The target was a bacterial DsrE/DsrF-like domain containing protein.

Target sequence: MNKLFVLWKTDNLIDIEQMVIPYIHHSKKMGWWDEIEVMIWGASQKVVANNFSIKVDIEAMKHDGIKFNACKSCSDNLCVSNELSALGVDVVYTGEILTDRLQSDEYKVITF

Starting binder sequence: QDEIEEILDIIEEELVEIAVATKEYAKKNEINGEDSEIVDRILEFLAILLEIVRMLRAIYREEEEEQQ

The predicted pose of the binder on its target:
């Protein structure tokens, strides 16, 4: 079982639109990964909260079975927790989750 | 009821398909400038509709739990 965990921190729109979203979405649709989990943590949260094109991309990825969570401490500090929750992203405390995924042999971890 | 959940699932699927098609059409046709603003407003509307579907689903599920 091939599991990908993505720590998505970048707010660079070119990278998001040209690489981050296309790779995550396409690799799931092609069956290259059986599971993809995406953690939105950092400056990326502001982009997701404020960009409707990105929100639509996330909705489409969720529809294809990709799982999304977001750091609650970060989203509270950035004042975007409501926007992320409305998008159906799991807004939770993420430190233990990230640590588990980094220490696990079940996941390949990449940071964008 | 199950029929309500099915209706919401159908609406969500159709909204996602429309949103994906809108983005693909805009990208393939290199839409920019003032036309890009119209595309952005369409995507905004679709994103809002998807959030509404999510809220409606939560409301119906909560009502079903209260009836148990």
């Amino acid at each position: 079982m091939n599991k990908l965990f993505v720590l998505w921190k970048t707010d660079n729109l070119i990278d998001i639109e040209q690489m981050v979203i296309p790779y995550i979405h396409h690799s799931k649709k092609m069956g290259w990964w059986d599971e993809i989990e995406v953690m939105i943590w950092g400056a990326s949260q502001k982009v997701v909260a404020n960009n409707f094109s990105i929100k639509v991309d996330i909705e489409a990825m969720k529809h294809d079975g990709i799982k999304f969570n977001a750091c609650k401490s970060c989203s509270d500090n950035l004042c975007v927790s409501n926007e992320l929750s409305a998008l159906g992203v799991d807004v939770v405390y993420t430190g233990e989750i990230l640590t588990d995924r980094l220490q696990s042999d079940e996941y390949k971890v990449i940071t964008f | 009821q199950d029929e309500i959940e099915e209706i919401l699932d159908i609406i969500e699927e159709e909204l996602v398909e429309i949103a994906v098609a809108t983005k693909e059409y805009a990208k393939k046709n290199e839409i920019n400038g003032e036309d890009s603003e119209i595309v952005d407003r369409i995507l905004e509307f679709l994103a809002i509709l998807l959030e509404i579907v999510r809220m409606l689903r939560a409301i119906y599920r909560e009502e079903e739990e209260e009836q148990q």

All the structures and outcomes here were computed rather than measured, so they are a model's predictions of binding.

## Trial 1: Lys23 and Glu51

The first trial put Lys23His and Glu51Trp into the binder, and the variant ranked far worse than the starting design, our initial reference. Lys23, on the binder's first helix, had hydrogen-bonded to target Ser53, leaned against target Val56 and formed a salt bridge with target Asp57. Glu51, on the second helix, had paired with target Lys55 and touched target Ala86. With both replaced, the model could not place the binder reliably. Lost charge pairing was a plausible cause, though either mutation could have been responsible.

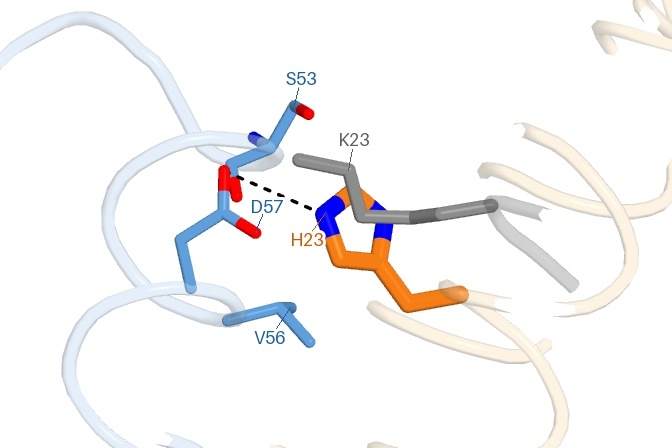
Lys23His is shown with the old side chain in gray, the new one in orange, and target Ser53, Val56 and Asp57 in blue. Here and below, any dashes link polar atoms that lie close in one sampled model; the description keeps to bonds found in a majority of the models.

## Trial 2: Asp40

Next came Asp40Gln, on the second helix, and the ranking hardly moved. The aspartate had no stable partner on the target, and the longer, neutral glutamine only grazed target Ser53. Little seemed to be gained or lost, and the mutation was not kept.

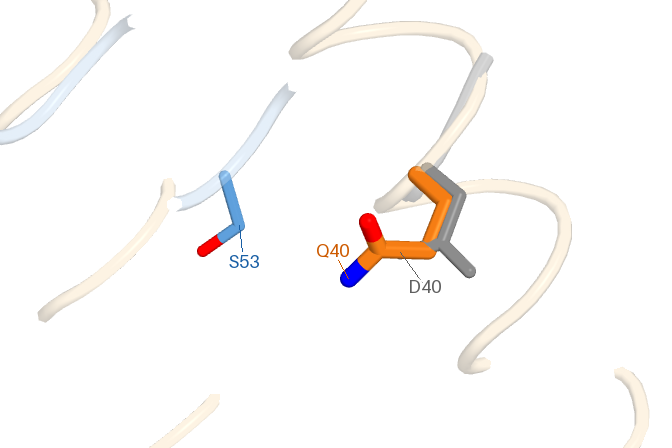
Asp40Gln is shown beside target Ser53.

## Trial 3: Ala19 and Leu43

Ala19Arg with Leu43Met made the design far less likely to bind, by the model. From different helices, Ala19 and Leu43 had both rested against target Val56, with Leu43 also reaching target Ser53. The variant had no dependable predicted placement. A long, charged arginine may have crowded a spot suited to alanine, but this pair could not separate the effects.

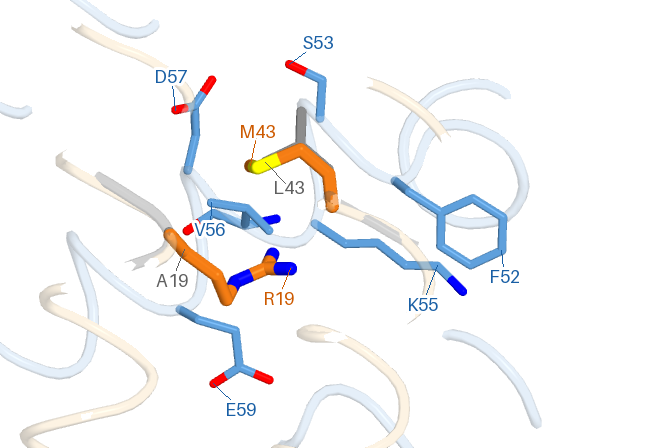
Ala19Arg and Leu43Met are laid onto the reference pose, near target residues including Phe52, Ser53 and Val56.

## Trial 4: Glu44

On its own, Glu44Val ranked far worse. Glu44, on the second helix, had lain against target Phe52, and with valine there the binder's position became uncertain. You might have expected an aromatic ring to welcome a hydrophobic neighbour. But valine is shorter, branches close to the backbone and is less favorable in a helix, so it may have been a poor substitute in shape.

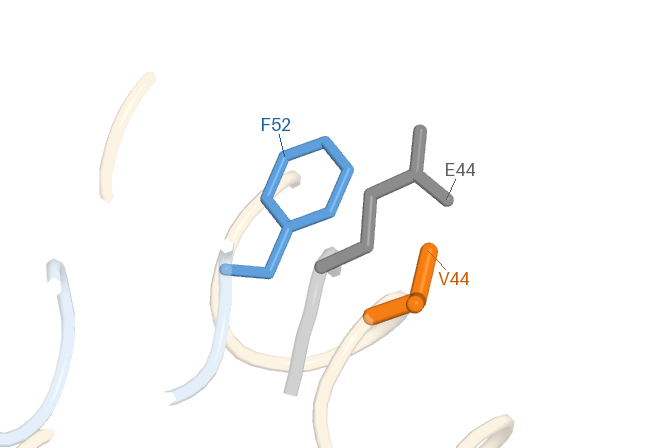
Glu44Val is shown next to target Phe52.

## Trial 5: Leu43 and Glu44

Combining Leu43Phe and Glu44Lys gave a worse ranking, so the starting design remained the reference. Leu43 had contacted target Ser53 and Val56, and Glu44 target Phe52. The model found no convincing arrangement for the variant, leaving it open whether the bulkier ring, the reversed charge or both were to blame.

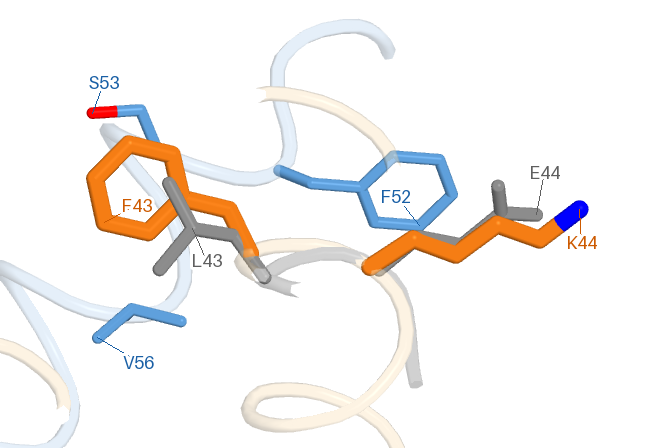
Leu43Phe and Glu44Lys appear with target Phe52, Ser53 and Val56.

## Trial 6: Glu13

With Glu13Thr, on the first helix, the design ranked better. Glutamate had simply rested against target His63. Threonine kept that contact and added a hydrogen bond to the histidine. Its short side chain carries a hydroxyl that can donate or accept such a bond, which probably suited the histidine ring. This variant became the reference.

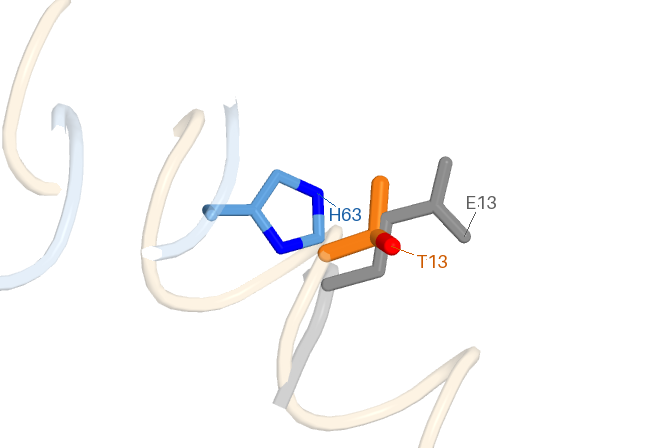
Glu13Thr is shown alongside target His63.

## Trial 7: Val20 and Arg54

Val20Tyr and Arg54Ser together ranked far worse than the new reference. Val20, on the first helix, had only brushed target Ala60. Arg54, on the second, had done much more: it formed a salt bridge with target Glu59, hydrogen-bonded to the backbone of target Ala86 and Leu87, and lay against target Leu87 and Gly88, despite the nearby positive charge of target Lys62.

No trustworthy complex emerged for the variant. Serine was presumably too short to replace that network, although the large tyrosine may also have interfered.

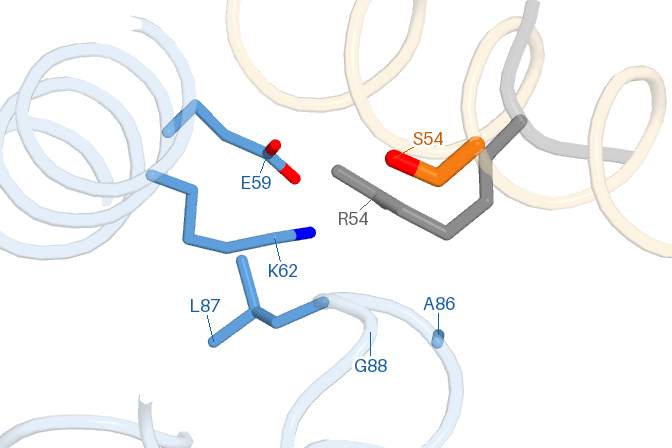
Arg54Ser is shown with target Glu59, Lys62, Ala86, Leu87 and Gly88.

## Trial 8: Ala47 and Glu51

The model judged the design carrying Ala47Phe and Glu51His less likely to bind. On the second helix, Ala47 had just skimmed target Phe52, Lys55 and Val56. Phenylalanine pressed against these and reached target Glu59 and Leu87, while His51 gave up the contact Glu51 had made with target Ala86.

The effects spread. Binder Val16 and Lys23 gained contact with target Glu59 and Ser53, respectively, but binder Glu12 came near the like-charged target Glu59. Binder Arg54 also lost its hold on target Leu87 and Gly88, including a backbone hydrogen bond. Those costs may have outweighed the extra packing, and neither mutation was kept.

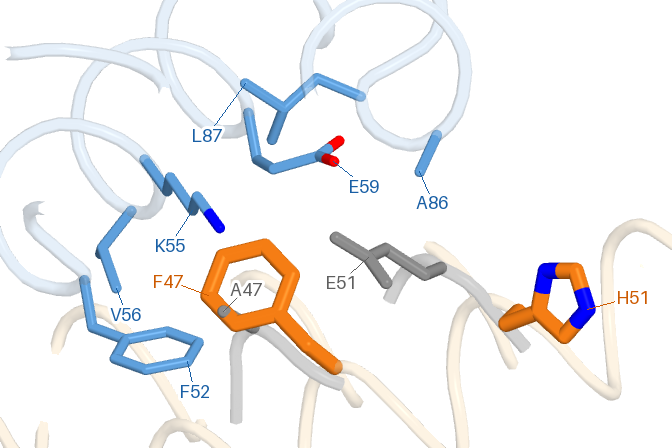
Ala47Phe and Glu51His appear among target Phe52, Lys55, Val56, Glu59, Ala86 and Leu87.

## Trial 9: Glu12 and Leu43

Glu12Asn with Leu43Val ranked better, and both joined Thr13 in the reference. Before the change, Glu12 on the first helix had touched and hydrogen-bonded to target His63, which asparagine now scarcely reached. Val43 preserved leucine's contacts with target Ser53 and Val56. Elsewhere, binder Val16 settled against target Glu59, and binder Ala47 against target Phe52.

Perhaps removing a negative charge, or trimming a side chain, let the helices sit more comfortably. Neither mutation was tried alone, so the credit stayed with the pair.

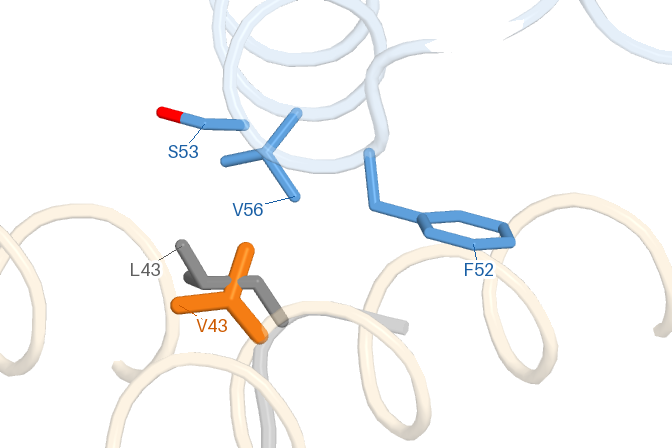
Leu43Val is shown with target Phe52, Ser53 and Val56.

## Trial 10: Arg54

Arg54Lys left the design far less likely to bind, by the model. Lysine kept the positive charge, yet the binder could no longer be positioned with confidence. Arginine's broad, flat guanidinium group can offer hydrogen bonds in several directions, and the residue had linked target Glu59 with the backbone of target Ala86 and Leu87. That geometry apparently mattered beyond charge alone.

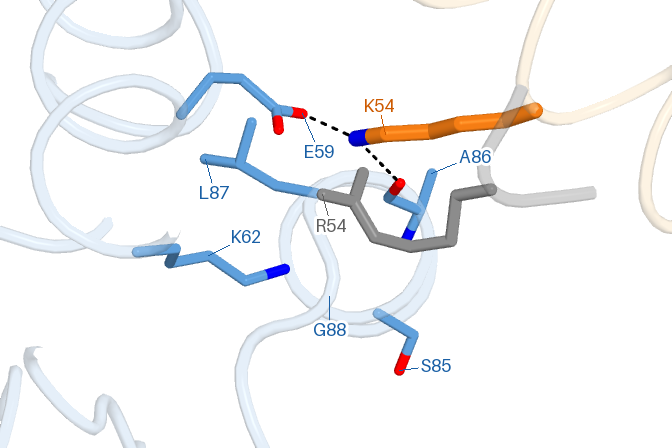
Arg54Lys is shown near target residues including Glu59, Ala86, Leu87 and Gly88.

## Trial 11: Ile38 and Glu51

A worse ranking followed Ile38Leu and Glu51Ala, both on the second helix. Position 38 made no lasting contact with the target before or after. Glu51, in this reference, had a salt bridge to target Lys55 and sat against target Ala86, whereas alanine kept only a faint touch on the latter. That loss was the more visible explanation, though an effect of Leu38 within the binder could not be excluded.

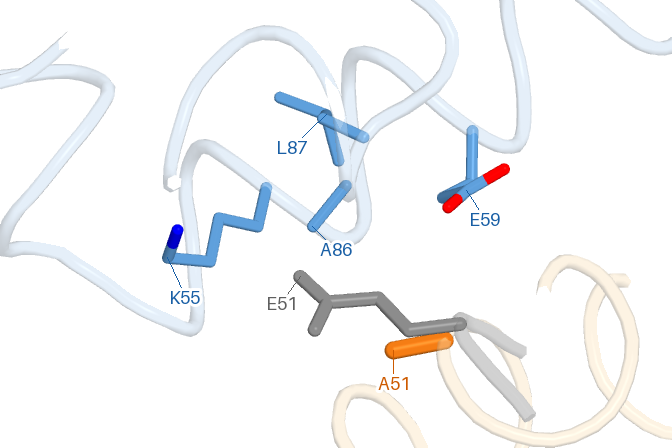
Glu51Ala appears with target Lys55, Glu59, Ala86 and Leu87.

## Trial 12: Lys23

The single mutation Lys23Ser ranked far worse. Lysine had hydrogen-bonded to target Ser53, including its backbone, and paired with target Asp57. With serine, the model settled on no reliable complex. Serine can form hydrogen bonds too, but it probably lacked the reach and charge this site called for.

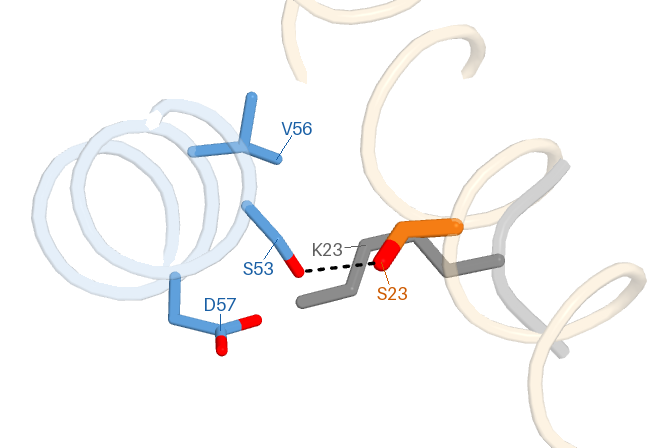
Lys23Ser is shown with target Ser53, Val56 and Asp57.

## Trial 13: Leu50 and Arg54

Leu50Tyr and Arg54Trp, on the second helix, produced a far worse ranking. Leu50 had lain against target Glu59, which was also the salt-bridge partner of binder Arg54. Now the binder adopted a different pose, with Tyr50 against target Phe52 and Lys55, and Trp54 against target Asn82, Glu83 and Ala86. The aromatic rings found surfaces to touch, but these seemingly could not replace the earlier polar network.

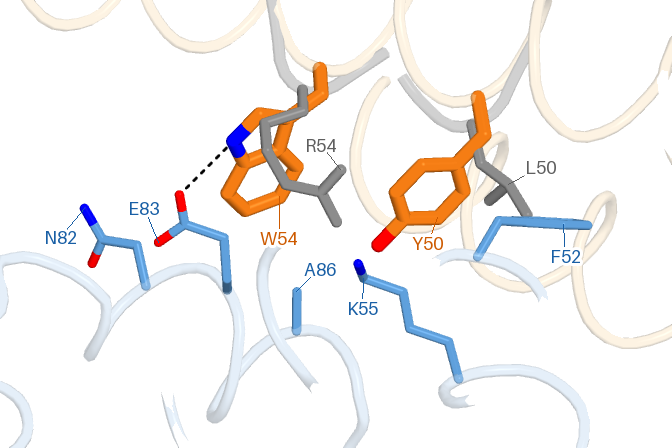
Leu50Tyr and Arg54Trp are shown with the old binder laid onto the new pose, beside target Phe52, Lys55, Asn82, Glu83 and Ala86.

## Trial 14: Lys23 and Glu44

By the model, Lys23Glu with Glu44Lys was far less likely to bind. The swap preserved the binder's net charge, but put an acid where lysine had met target Asp57 and altered the residue lying against target Phe52. The resulting placement was too uncertain to interpret. Where the charges sat seemed to matter more than their sum.

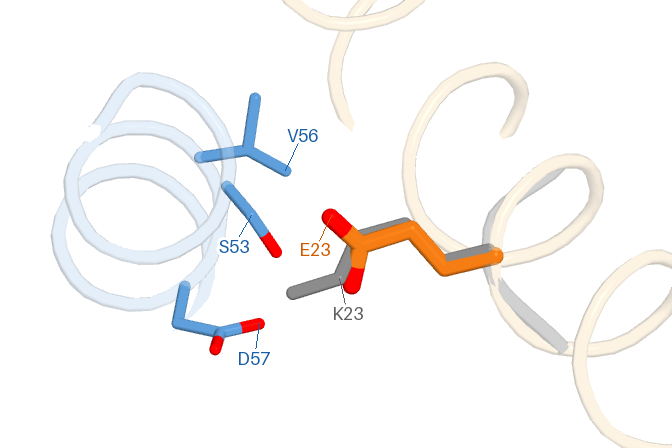
Lys23Glu is laid onto the reference pose, with target Ser53, Val56 and Asp57.

## Trial 15: Lys23

Changing only one residue, Lys23Asn ranked far worse than the reference. Lysine's bonds to target Ser53 and Asp57 gave way to a poorly defined complex. Asparagine is polar but short and neutral, so, as with serine, the ability to hydrogen-bond appeared insufficient.

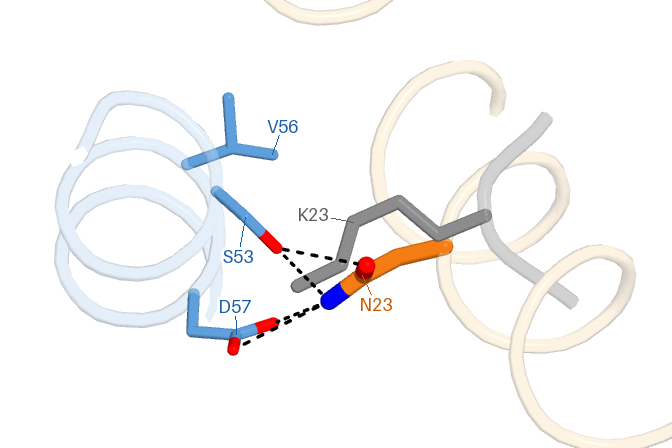
Lys23Asn appears beside target Ser53, Val56 and Asp57.

## Trial 16: Glu44 and Glu51

When Glu44Thr was paired with Glu51Gln, the design ranked far worse. Threonine still touched target Phe52. Glutamine lost the salt bridge to target Lys55 and made only glancing contact with target Phe52, Lys55 and Ala86. Removing negative charge near that lysine may have hurt, as may a branched residue at binder position 44, but the contacts did not fully explain so large a drop.

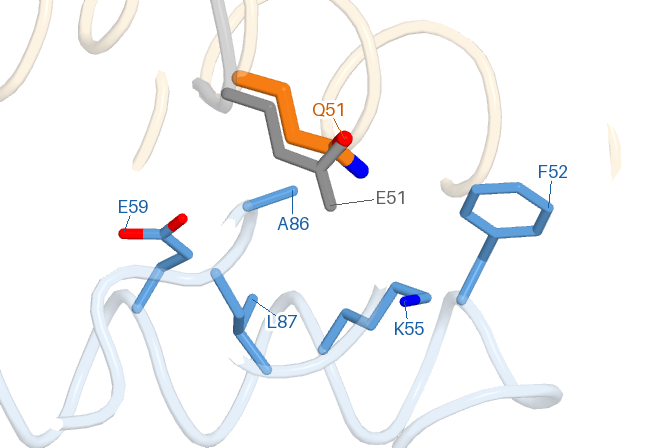
Glu51Gln is shown with target Phe52, Lys55, Glu59, Ala86 and Leu87.

## Trial 17: Lys23

Lys23Glu, this time alone, made binding far less likely in the model's view. No credible placement remained, plausibly because attraction to target Asp57 had turned into repulsion. So this mutation was enough for a large loss without the Glu44Lys that accompanied it in trial 14. The reference was still the design from trial 9.

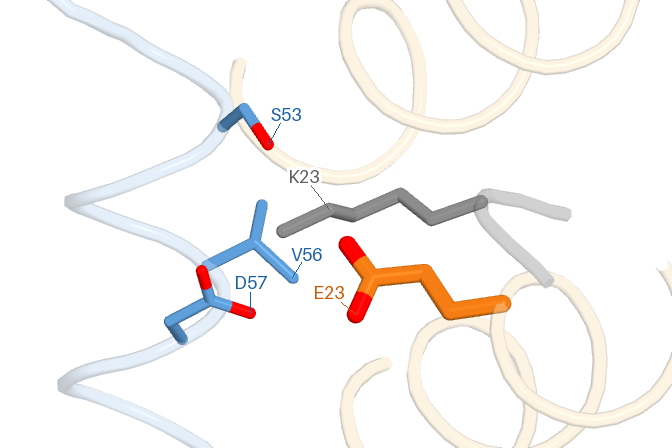
Lys23Glu is shown near target Ser53, Val56 and Asp57.

## Trial 18: Val43 and Ala47

Val43Met and Ala47Leu, a turn apart on the second helix, ranked better and were both kept. Methionine retained valine's contacts with target Ser53 and Val56 and added target Phe52. Where Ala47 had met only that phenylalanine, leucine also reached target Lys55, Val56 and Glu59. Binder Asp40 came to rest against target Phe52 as well.

There were costs: binder Val16 lost contact with target Glu59, binder Glu51 its salt bridge to target Lys55, and binder Arg54 its hydrogen bond to the backbone of target Leu87. Fuller hydrophobic coverage of target Phe52 and Val56 probably outweighed them, though neither mutation could be credited separately.

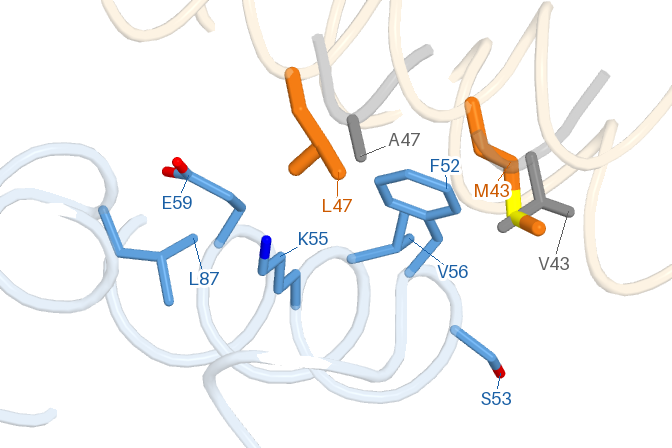
Val43Met and Ala47Leu appear with target Phe52, Ser53, Lys55, Val56, Glu59 and Leu87.

## What the predictions favored

That last variant was the best overall. It carried Glu12Asn, Glu13Thr, Leu43Met and Ala47Leu relative to the starting design, ranked far better than it, and had a confidently predicted interface.

Final binder sequence: QDEIEEILDIINTELVEIAVATKEYAKKNEINGEDSEIVDRIMEFLLILLEIVRMLRAIYREEEEEQQ

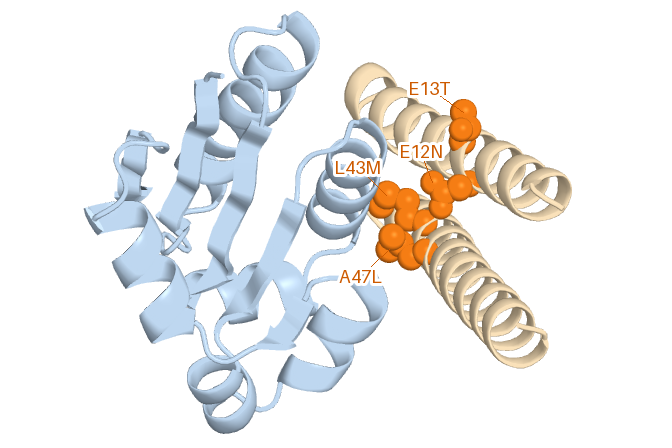
The whole final complex is shown with the target in pale blue, the binder in pale orange, and the side chains that differ from the start as orange spheres.

So what did this target want from a binder? The predictions favored a long, positive side chain on each helix: Lys23 for target Ser53 and Asp57, and Arg54 for target Glu59 and the backbone around target Ala86. Every variant that replaced either ranked far worse, even with lysine standing in for arginine.

Between them, the model favored nonpolar, nonaromatic side chains over target Phe52 and Val56, with binder Met43 and Leu47 together and a small Ala19 alongside. Binder Val16 and Leu50 extended the packing to target Ala60 and Glu59, respectively. At target His63, it favored compact, neutral polar residues, and binder Thr13 and Asn12 both hydrogen-bonded there in the final complex.

The predictions also favored keeping binder Glu44 against target Phe52 and binder Glu51 against target Ala86, although Glu51 was never changed alone and its salt bridge came and went. Finally, they argued against arginine at binder position 19 and against adding aromatic rings along this face, with the caution that those mutations always arrived in pairs.